The target was a Cupin domain protein from Clostridia.

Target sequence: MKISFDTIAESAIENFKGGEGTFHVHMFQDMNNKIMRGRLVPGSSIGTHMHETNSEIIYVLSGVGTMEYEDTKEKLYPGDCHYCPQGATHSLSNEGSEDLIFFAVVPEHEH

Starting minibinder sequence: GPREELRALGARVKTPGEAEAVAEEMLRAIREKIAQLPGPRRRAVDSRDADEQAEVFVAKAEALMSDPSLSPAQKRELGAKLGENLYLQVFYDV

A model of the two together, with the target as the first chain:
Amino acid sequence: MKISFDTIAESAIENFKGGEGTFHVHMFQDMNNKIMRGRLVPGSSIGTHMHETNSEIIYVLSGVGTMEYEDTKEKLYPGDCHYCPQGATHSLSNEGSEDLIFFAVVPEHEH
Amino acid sequence: GPREELRALGARVKTPGEAEAVAEEMLRAIREKIAQLPGPRRRAVDSRDADEQAEVFVAKAEALMSDPSLSPAQKRELGAKLGENLYLQVFYDV
């Protein structure tokens, strides 16, 4: 099936996972996956959290992300793919001057 | 559905003293929704601390209702957004 994010209403989530500012998202989900296009404006973030029953794949479409992953900190540029395995902890912030736009999937592993 | 229900509940807070009672109604609605989810979705939400997010709602709603710079209409709309935000914190993931 095709997912057209432009046809999904954007949700605006304040202080997501204890982060700063607003996280904007177009999200499709079924019982197995959350599939989304996300946006963080400059200075906003998704706070630190653990994926207990699931994992996450984040692919950067534009802008620059700062990823904190299991006590490491690195930049993610367009074309970079971040993988957060089940049980791991991460956060994502936009410390840049442009919107950070990314694609992400959160697959469930505990059926 | 439950997103709109939490939004409506948030709009009902008129005073700081009402925030805890409204948060308890929200938690009942959240737990009812969780119980209706298919297994994988239910297990994913059960790993979240809905009680912690309800405490965040209470703190923010109390601050909102105590802000003298906001009109009653602004407080209702912002209260609705707080309720919707509680739903999104519990049922969305990244």

Every structure, gain, loss and neutral result described here was computed rather than measured.

The first candidate changed binder Ser47 to Glu, at a helix 3 position with no stable contact with the target. It was a better predicted binder and became the parent, the design on which further mutations were made. Glu47 made no stable contact either, so the contacts did not explain the gain.

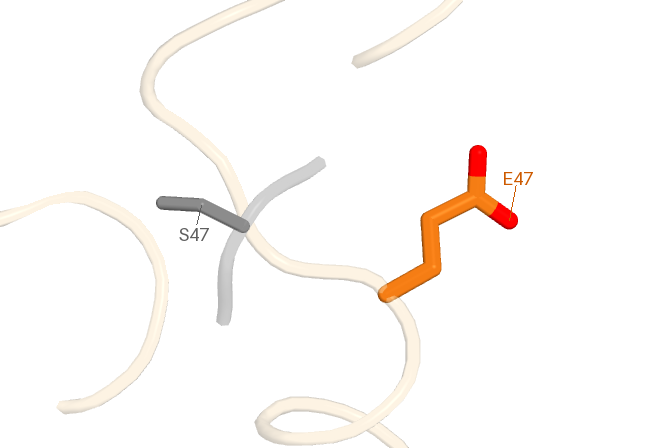
Ser47 to Glu, with the old side chain gray and the new orange; target residues, otherwise blue, are too distant to appear. Throughout, dashed lines are the polar contacts of just the one model drawn; some don't hold up in repeat predictions, and the text doesn't count them.

Next came Gln89 to Leu in helix 4 and Val94 to His at the binder's C-terminus. Gln89 had hydrogen-bonded to the target backbone at Glu14, Asn15 and Lys17, while Val94 sat in a pocket including target Phe16, Phe23 and Met36. The result was a far poorer predicted binder. Leu89 lay against target Phe16 without those hydrogen bonds, and the larger, more polar His94 left the pocket. Either loss could have been responsible.

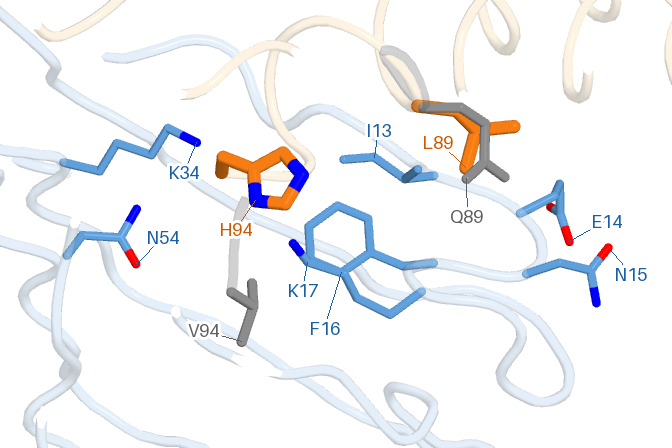
Gln89 to Leu and Val94 to His, with target Glu14, Phe16, Lys17 and Lys34.

Arg3 to Lys in helix 1 was paired with Asn85 to Gln in helix 4. The old residues had hydrogen-bonded to target Ser11 and the Glu14 backbone, respectively. This made a poorer predicted binder. Gln85 added a bond to the target's Ala12 backbone, but Lys3 disengaged, and binder Lys60 and Gln89 lost their bonds to target Asn15. Even conservative changes apparently disturbed this polar network.

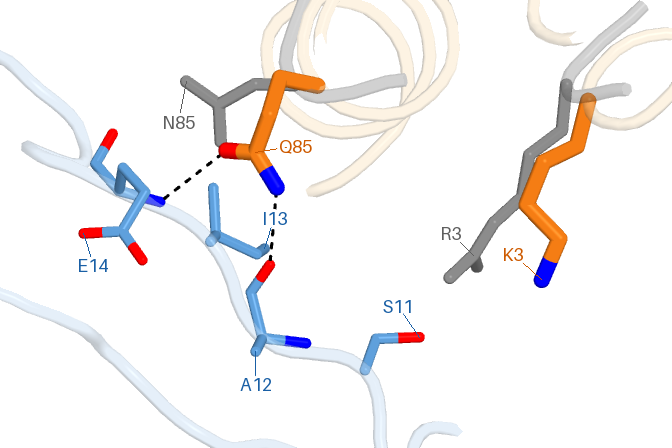
Arg3 to Lys and Asn85 to Gln, beside target Ser11 through Glu14.

Val94 to Ala shortened the side chain in the target's hydrophobic pocket. The candidate was a comparable predicted binder, and the parent stayed. Ala94 touched less of the pocket but retained target Phe23, Met36 and a backbone hydrogen bond to His49, suggesting that valine's full bulk was dispensable.

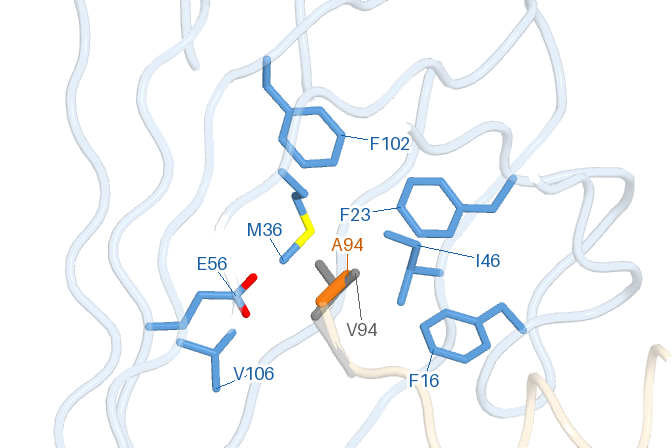
Val94 to Ala, among target Phe16, Phe23, Met36 and Ile46.

Gln89 to Arg replaced the amide that bonded to the target backbone from Glu14 to Lys17. A far poorer predicted binder resulted. Arg89 only grazed that stretch. Glutamine's side chain both donates and accepts hydrogen bonds, a pattern that the longer, donor-only arginine probably could not reproduce.

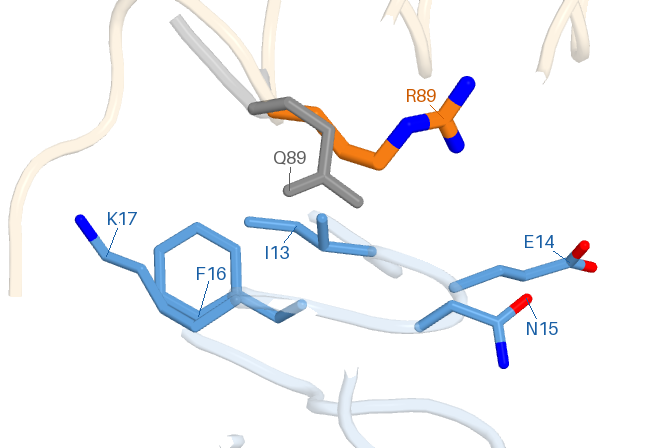
Gln89 to Arg, alongside target Ile13 through Lys17.

Another candidate combined Arg43 to Glu in helix 3 with Val94 to Ile in the pocket. Arg43 had rested against target Glu110 and His111, bonding to the Glu110 backbone. This was a far poorer predicted binder. Ile94 stayed in the pocket, whereas Glu43 lost its hold on Glu110. An acid near the target's acidic tail may have been unfavorable, though the isoleucine's effect was not isolated.

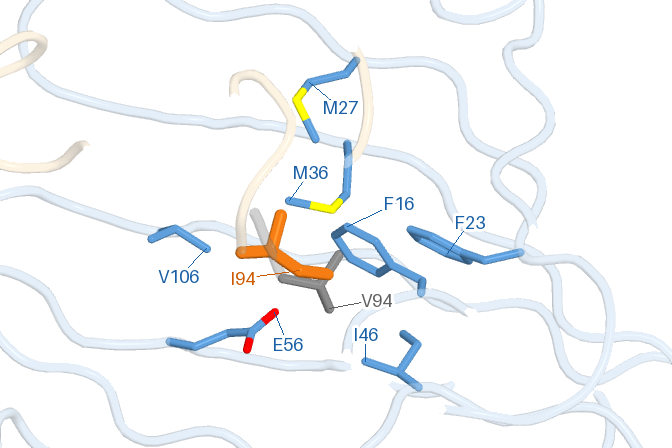
Val94 to Ile, among target Phe16, Phe23, Met36 and Val106.

Phe91 to Trp and Tyr92 to Met altered the end of helix 4 and the following loop. Phe91 had only brushed target Gln29 and Lys34, but Tyr92 covered target Ile13, Phe16, Val25 and Met27. The pair gave a far poorer predicted binder. The complex could not be modelled reliably, so losing the aromatic cover and adding tryptophan's bulk both remained possible causes.

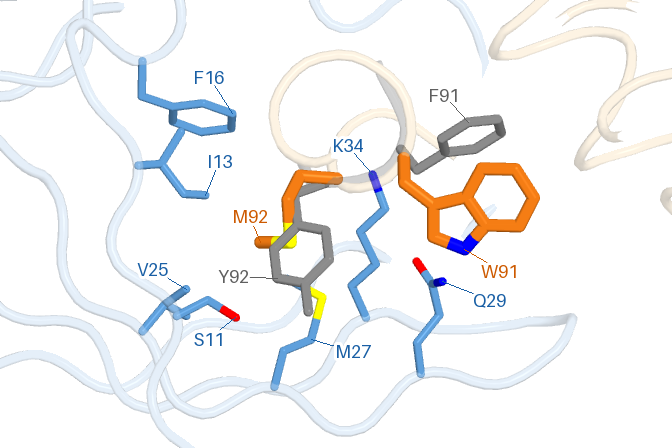
Phe91 to Trp and Tyr92 to Met, with target Ile13, Val25, Met27 and Gln29.

Asp46 to Leu in helix 3 came with Leu82 to Gln in helix 4. Asp46 had sat near the similarly charged target Glu52, while Leu82 had no lasting target contact. This candidate was a better predicted binder and became the parent, retaining Glu47. Neither new side chain engaged the target steadily, but binder Leu37, Pro38 and Arg41 gained contacts with target Met31, His111 and Glu52, respectively, as some neighboring contacts lapsed. Relief of charge repulsion may have let helix 3 resettle, although neither mutation was tested alone.

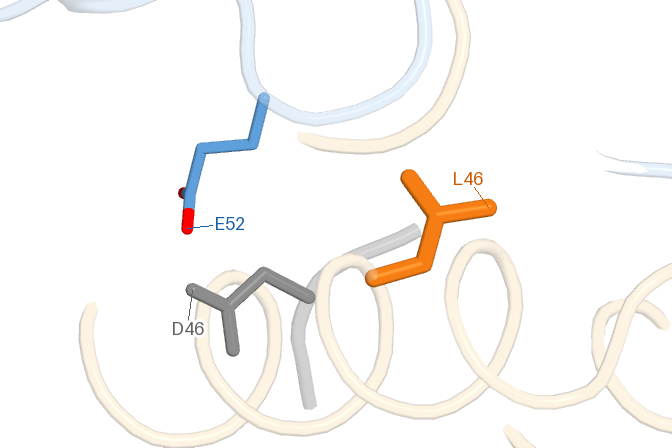
Asp46 to Leu, near target Glu52.

On this parent, Val45 to Ile was joined by Asn85 to Lys. Val45, in helix 3, had leaned on target Glu52 and Thr53, and Asn85 had bonded to the target's Glu14 backbone. The outcome was a poorer predicted binder. Ile45 kept the same partners, but Lys85 made only glancing contact, pointing tentatively to the lost amide hydrogen bond.

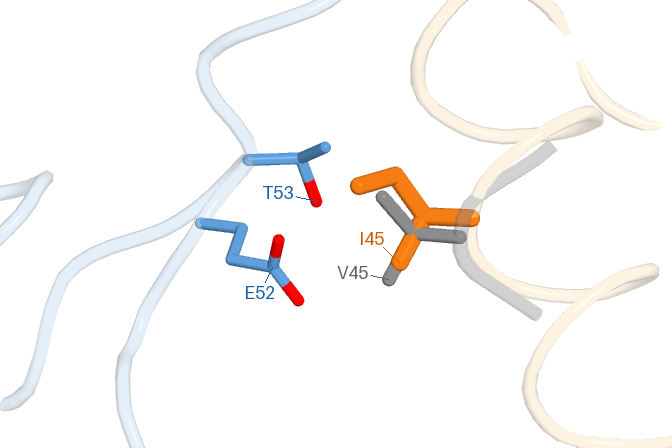
Val45 to Ile, beside target Glu52 and Thr53.

Phe91 to Asp and Val94 to Arg followed. The Phe91 backbone had bonded to target Gln29, and Val94 had occupied the pocket. Together they produced a poorer predicted binder. Asp91 formed a salt bridge with target Lys34, but Arg94 lay outside the pocket and binder Tyr92 slipped off target Ser11 and Ile13. A long, charged side chain probably suited the largely nonpolar pocket badly.

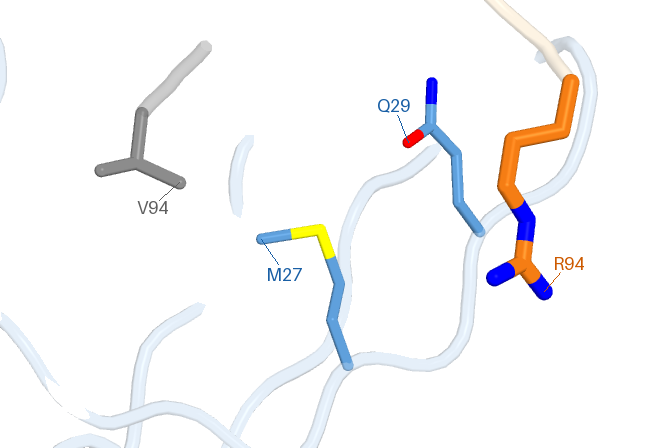
Val94 to Arg, with target Met27 and Gln29.

The next candidate carried Arg3 to Leu and, in the terminal loop, Asp93 to Leu. Arg3 had hydrogen-bonded to target Ser11, and Asp93 had formed a salt bridge with target Lys17. It proved a poorer predicted binder. Leu93 settled against target Lys34, His51 and Val106, while Leu3 found no steady partner. The added packing seemingly did not repay the lost polar interactions.

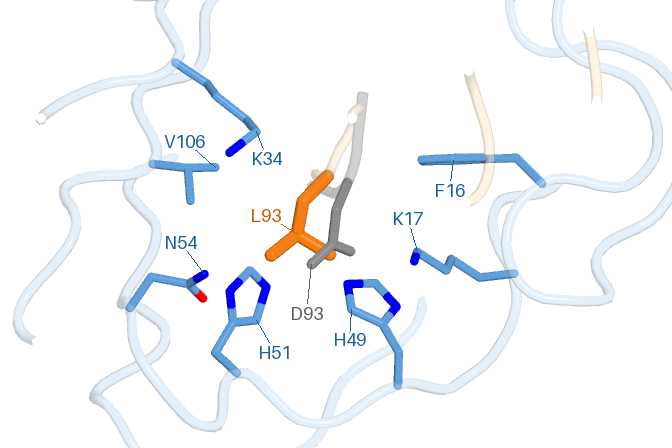
Asp93 to Leu, with target Lys17, Lys34, His51 and Val106.

Val45 to Pro changed the helix 3 residue lying against target Glu52 and Thr53. This yielded a poorer predicted binder. Pro45 kept only Glu52, and binder Leu37, Pro38 and Arg41 lost their recently gained contacts. Proline lacks a backbone amide hydrogen and may have distorted the helix.

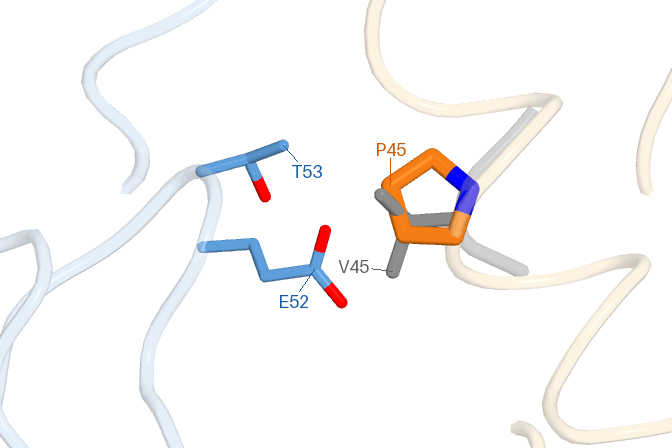
Val45 to Pro, next to target Glu52 and Thr53.

Gln89 to Pro exchanged the helix 4 side chain bonded to the target's Glu14, Asn15 and Lys17 backbone. The candidate was a poorer predicted binder than its parent. Pro89 still touched target Ile13 and Phe16, but those bonds vanished, as did the one from binder Asn85 to target Glu14. Packing alone appeared insufficient here, and helix strain may have contributed.

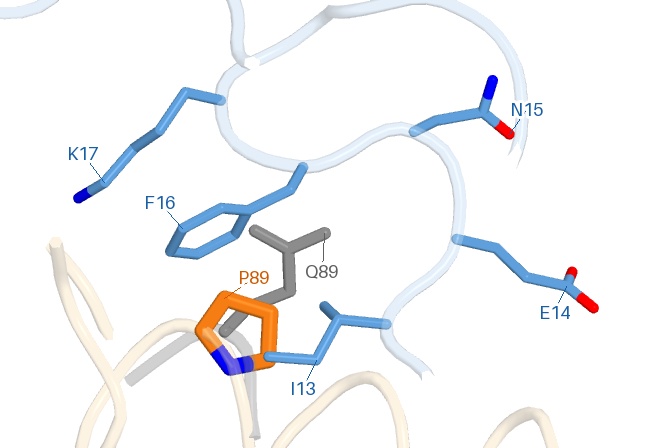
Gln89 to Pro, facing target Ile13 through Lys17.

Pro38 to Val, in the loop before helix 3, accompanied Arg42 to Lys within that helix. Pro38 had contacted target Met31 and His111, while Arg42 bonded to the target's Met31 backbone and paired with its Glu108. A poorer predicted binder emerged. Lys42 kept the salt bridge but lost the backbone bond and sat near the positive target Lys34, while Val38 only skimmed His111. Repulsion, looser loop packing or both could explain the decline.

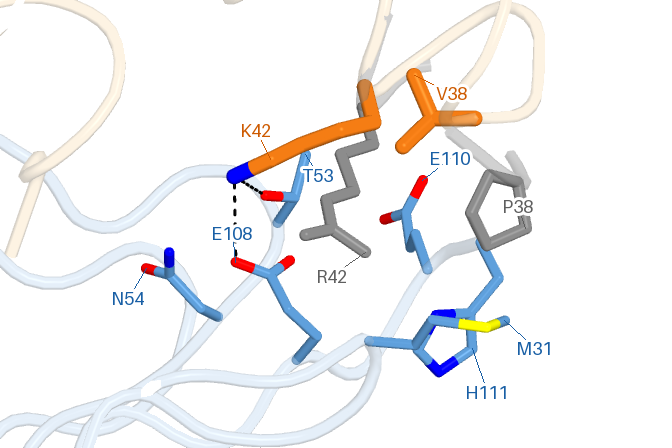
Pro38 to Val and Arg42 to Lys, with target Met31, Thr53, Glu108 and His111.

Arg41 to Tyr replaced a helix 3 residue that bonded to the target's Glu52 backbone and formed a salt bridge with its Glu110. As a predicted binder it was about equal to the parent, which was kept. Tyr41 lay against target Glu52, Thr53 and Glu110, so ring packing perhaps offset the missing polar interactions.

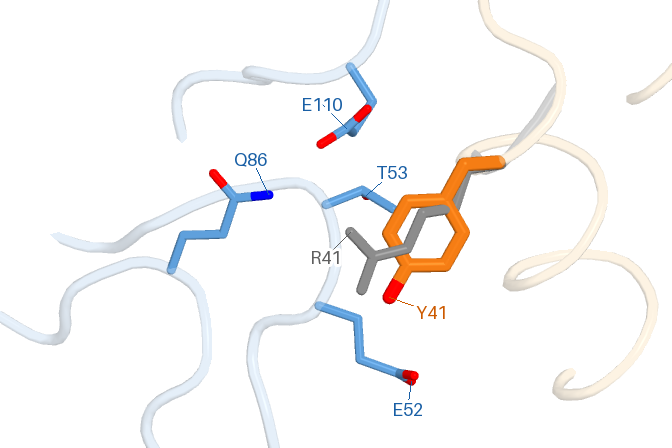
Arg41 to Tyr, with target Glu52, Thr53 and Glu110.

Pro38 to Leu altered the loop residue touching target Met31 and His111. It gave a poorer predicted binder. Leu38 scarcely reached either, and binder Leu37 and Arg42 lost their contacts with Met31. Proline's rigid ring likely held the loop in a shape that neither leucine nor valine maintained.

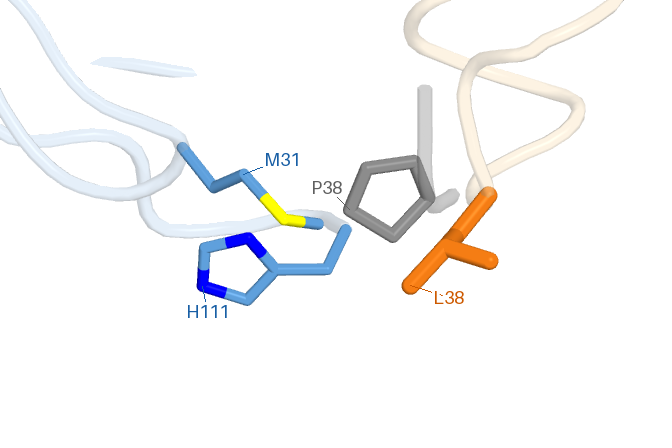
Pro38 to Leu, near target Met31 and His111.

The best design overall carried Ser47 to Glu, Asp46 to Leu and Leu82 to Gln, and was a far better predicted binder than the starting design.

Final sequence: GPREELRALGARVKTPGEAEAVAEEMLRAIREKIAQLPGPRRRAVLERDADEQAEVFVAKAEALMSDPSLSPAQKRELGAKQGENLYLQVFYDV

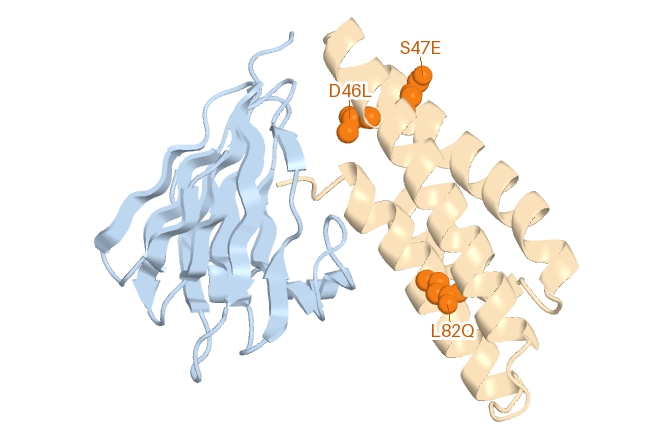
The final complex, with the target pale blue, the binder pale orange and the mutated Leu46, Glu47 and Gln82 side chains as orange spheres.

For this target, the predictions favored amide side chains at binder positions 85 and 89, facing the target backbone from Glu14 to Lys17, with the clearest evidence for Gln89. They favored a small nonpolar residue, Val or Ala, at position 94 in the pocket lined by target Phe23 and Met36, along with Pro38 against target Met31 and Val45 against target Glu52 and Thr53. Binder position 41 accepted either Arg or Tyr. The binder's aromatic Tyr92, acidic Asp93 and arginines at 3, 42 and 43 also seemed worth keeping, though each was changed only alongside another mutation.

The predictions disfavored proline at helical positions 45 and 89 and, less certainly, large polar residues at 94 and acids at 43 or 46 near the target's glutamates. The predicted gains came from preserving the main contact residues while changing positions with little or no direct hold on the target.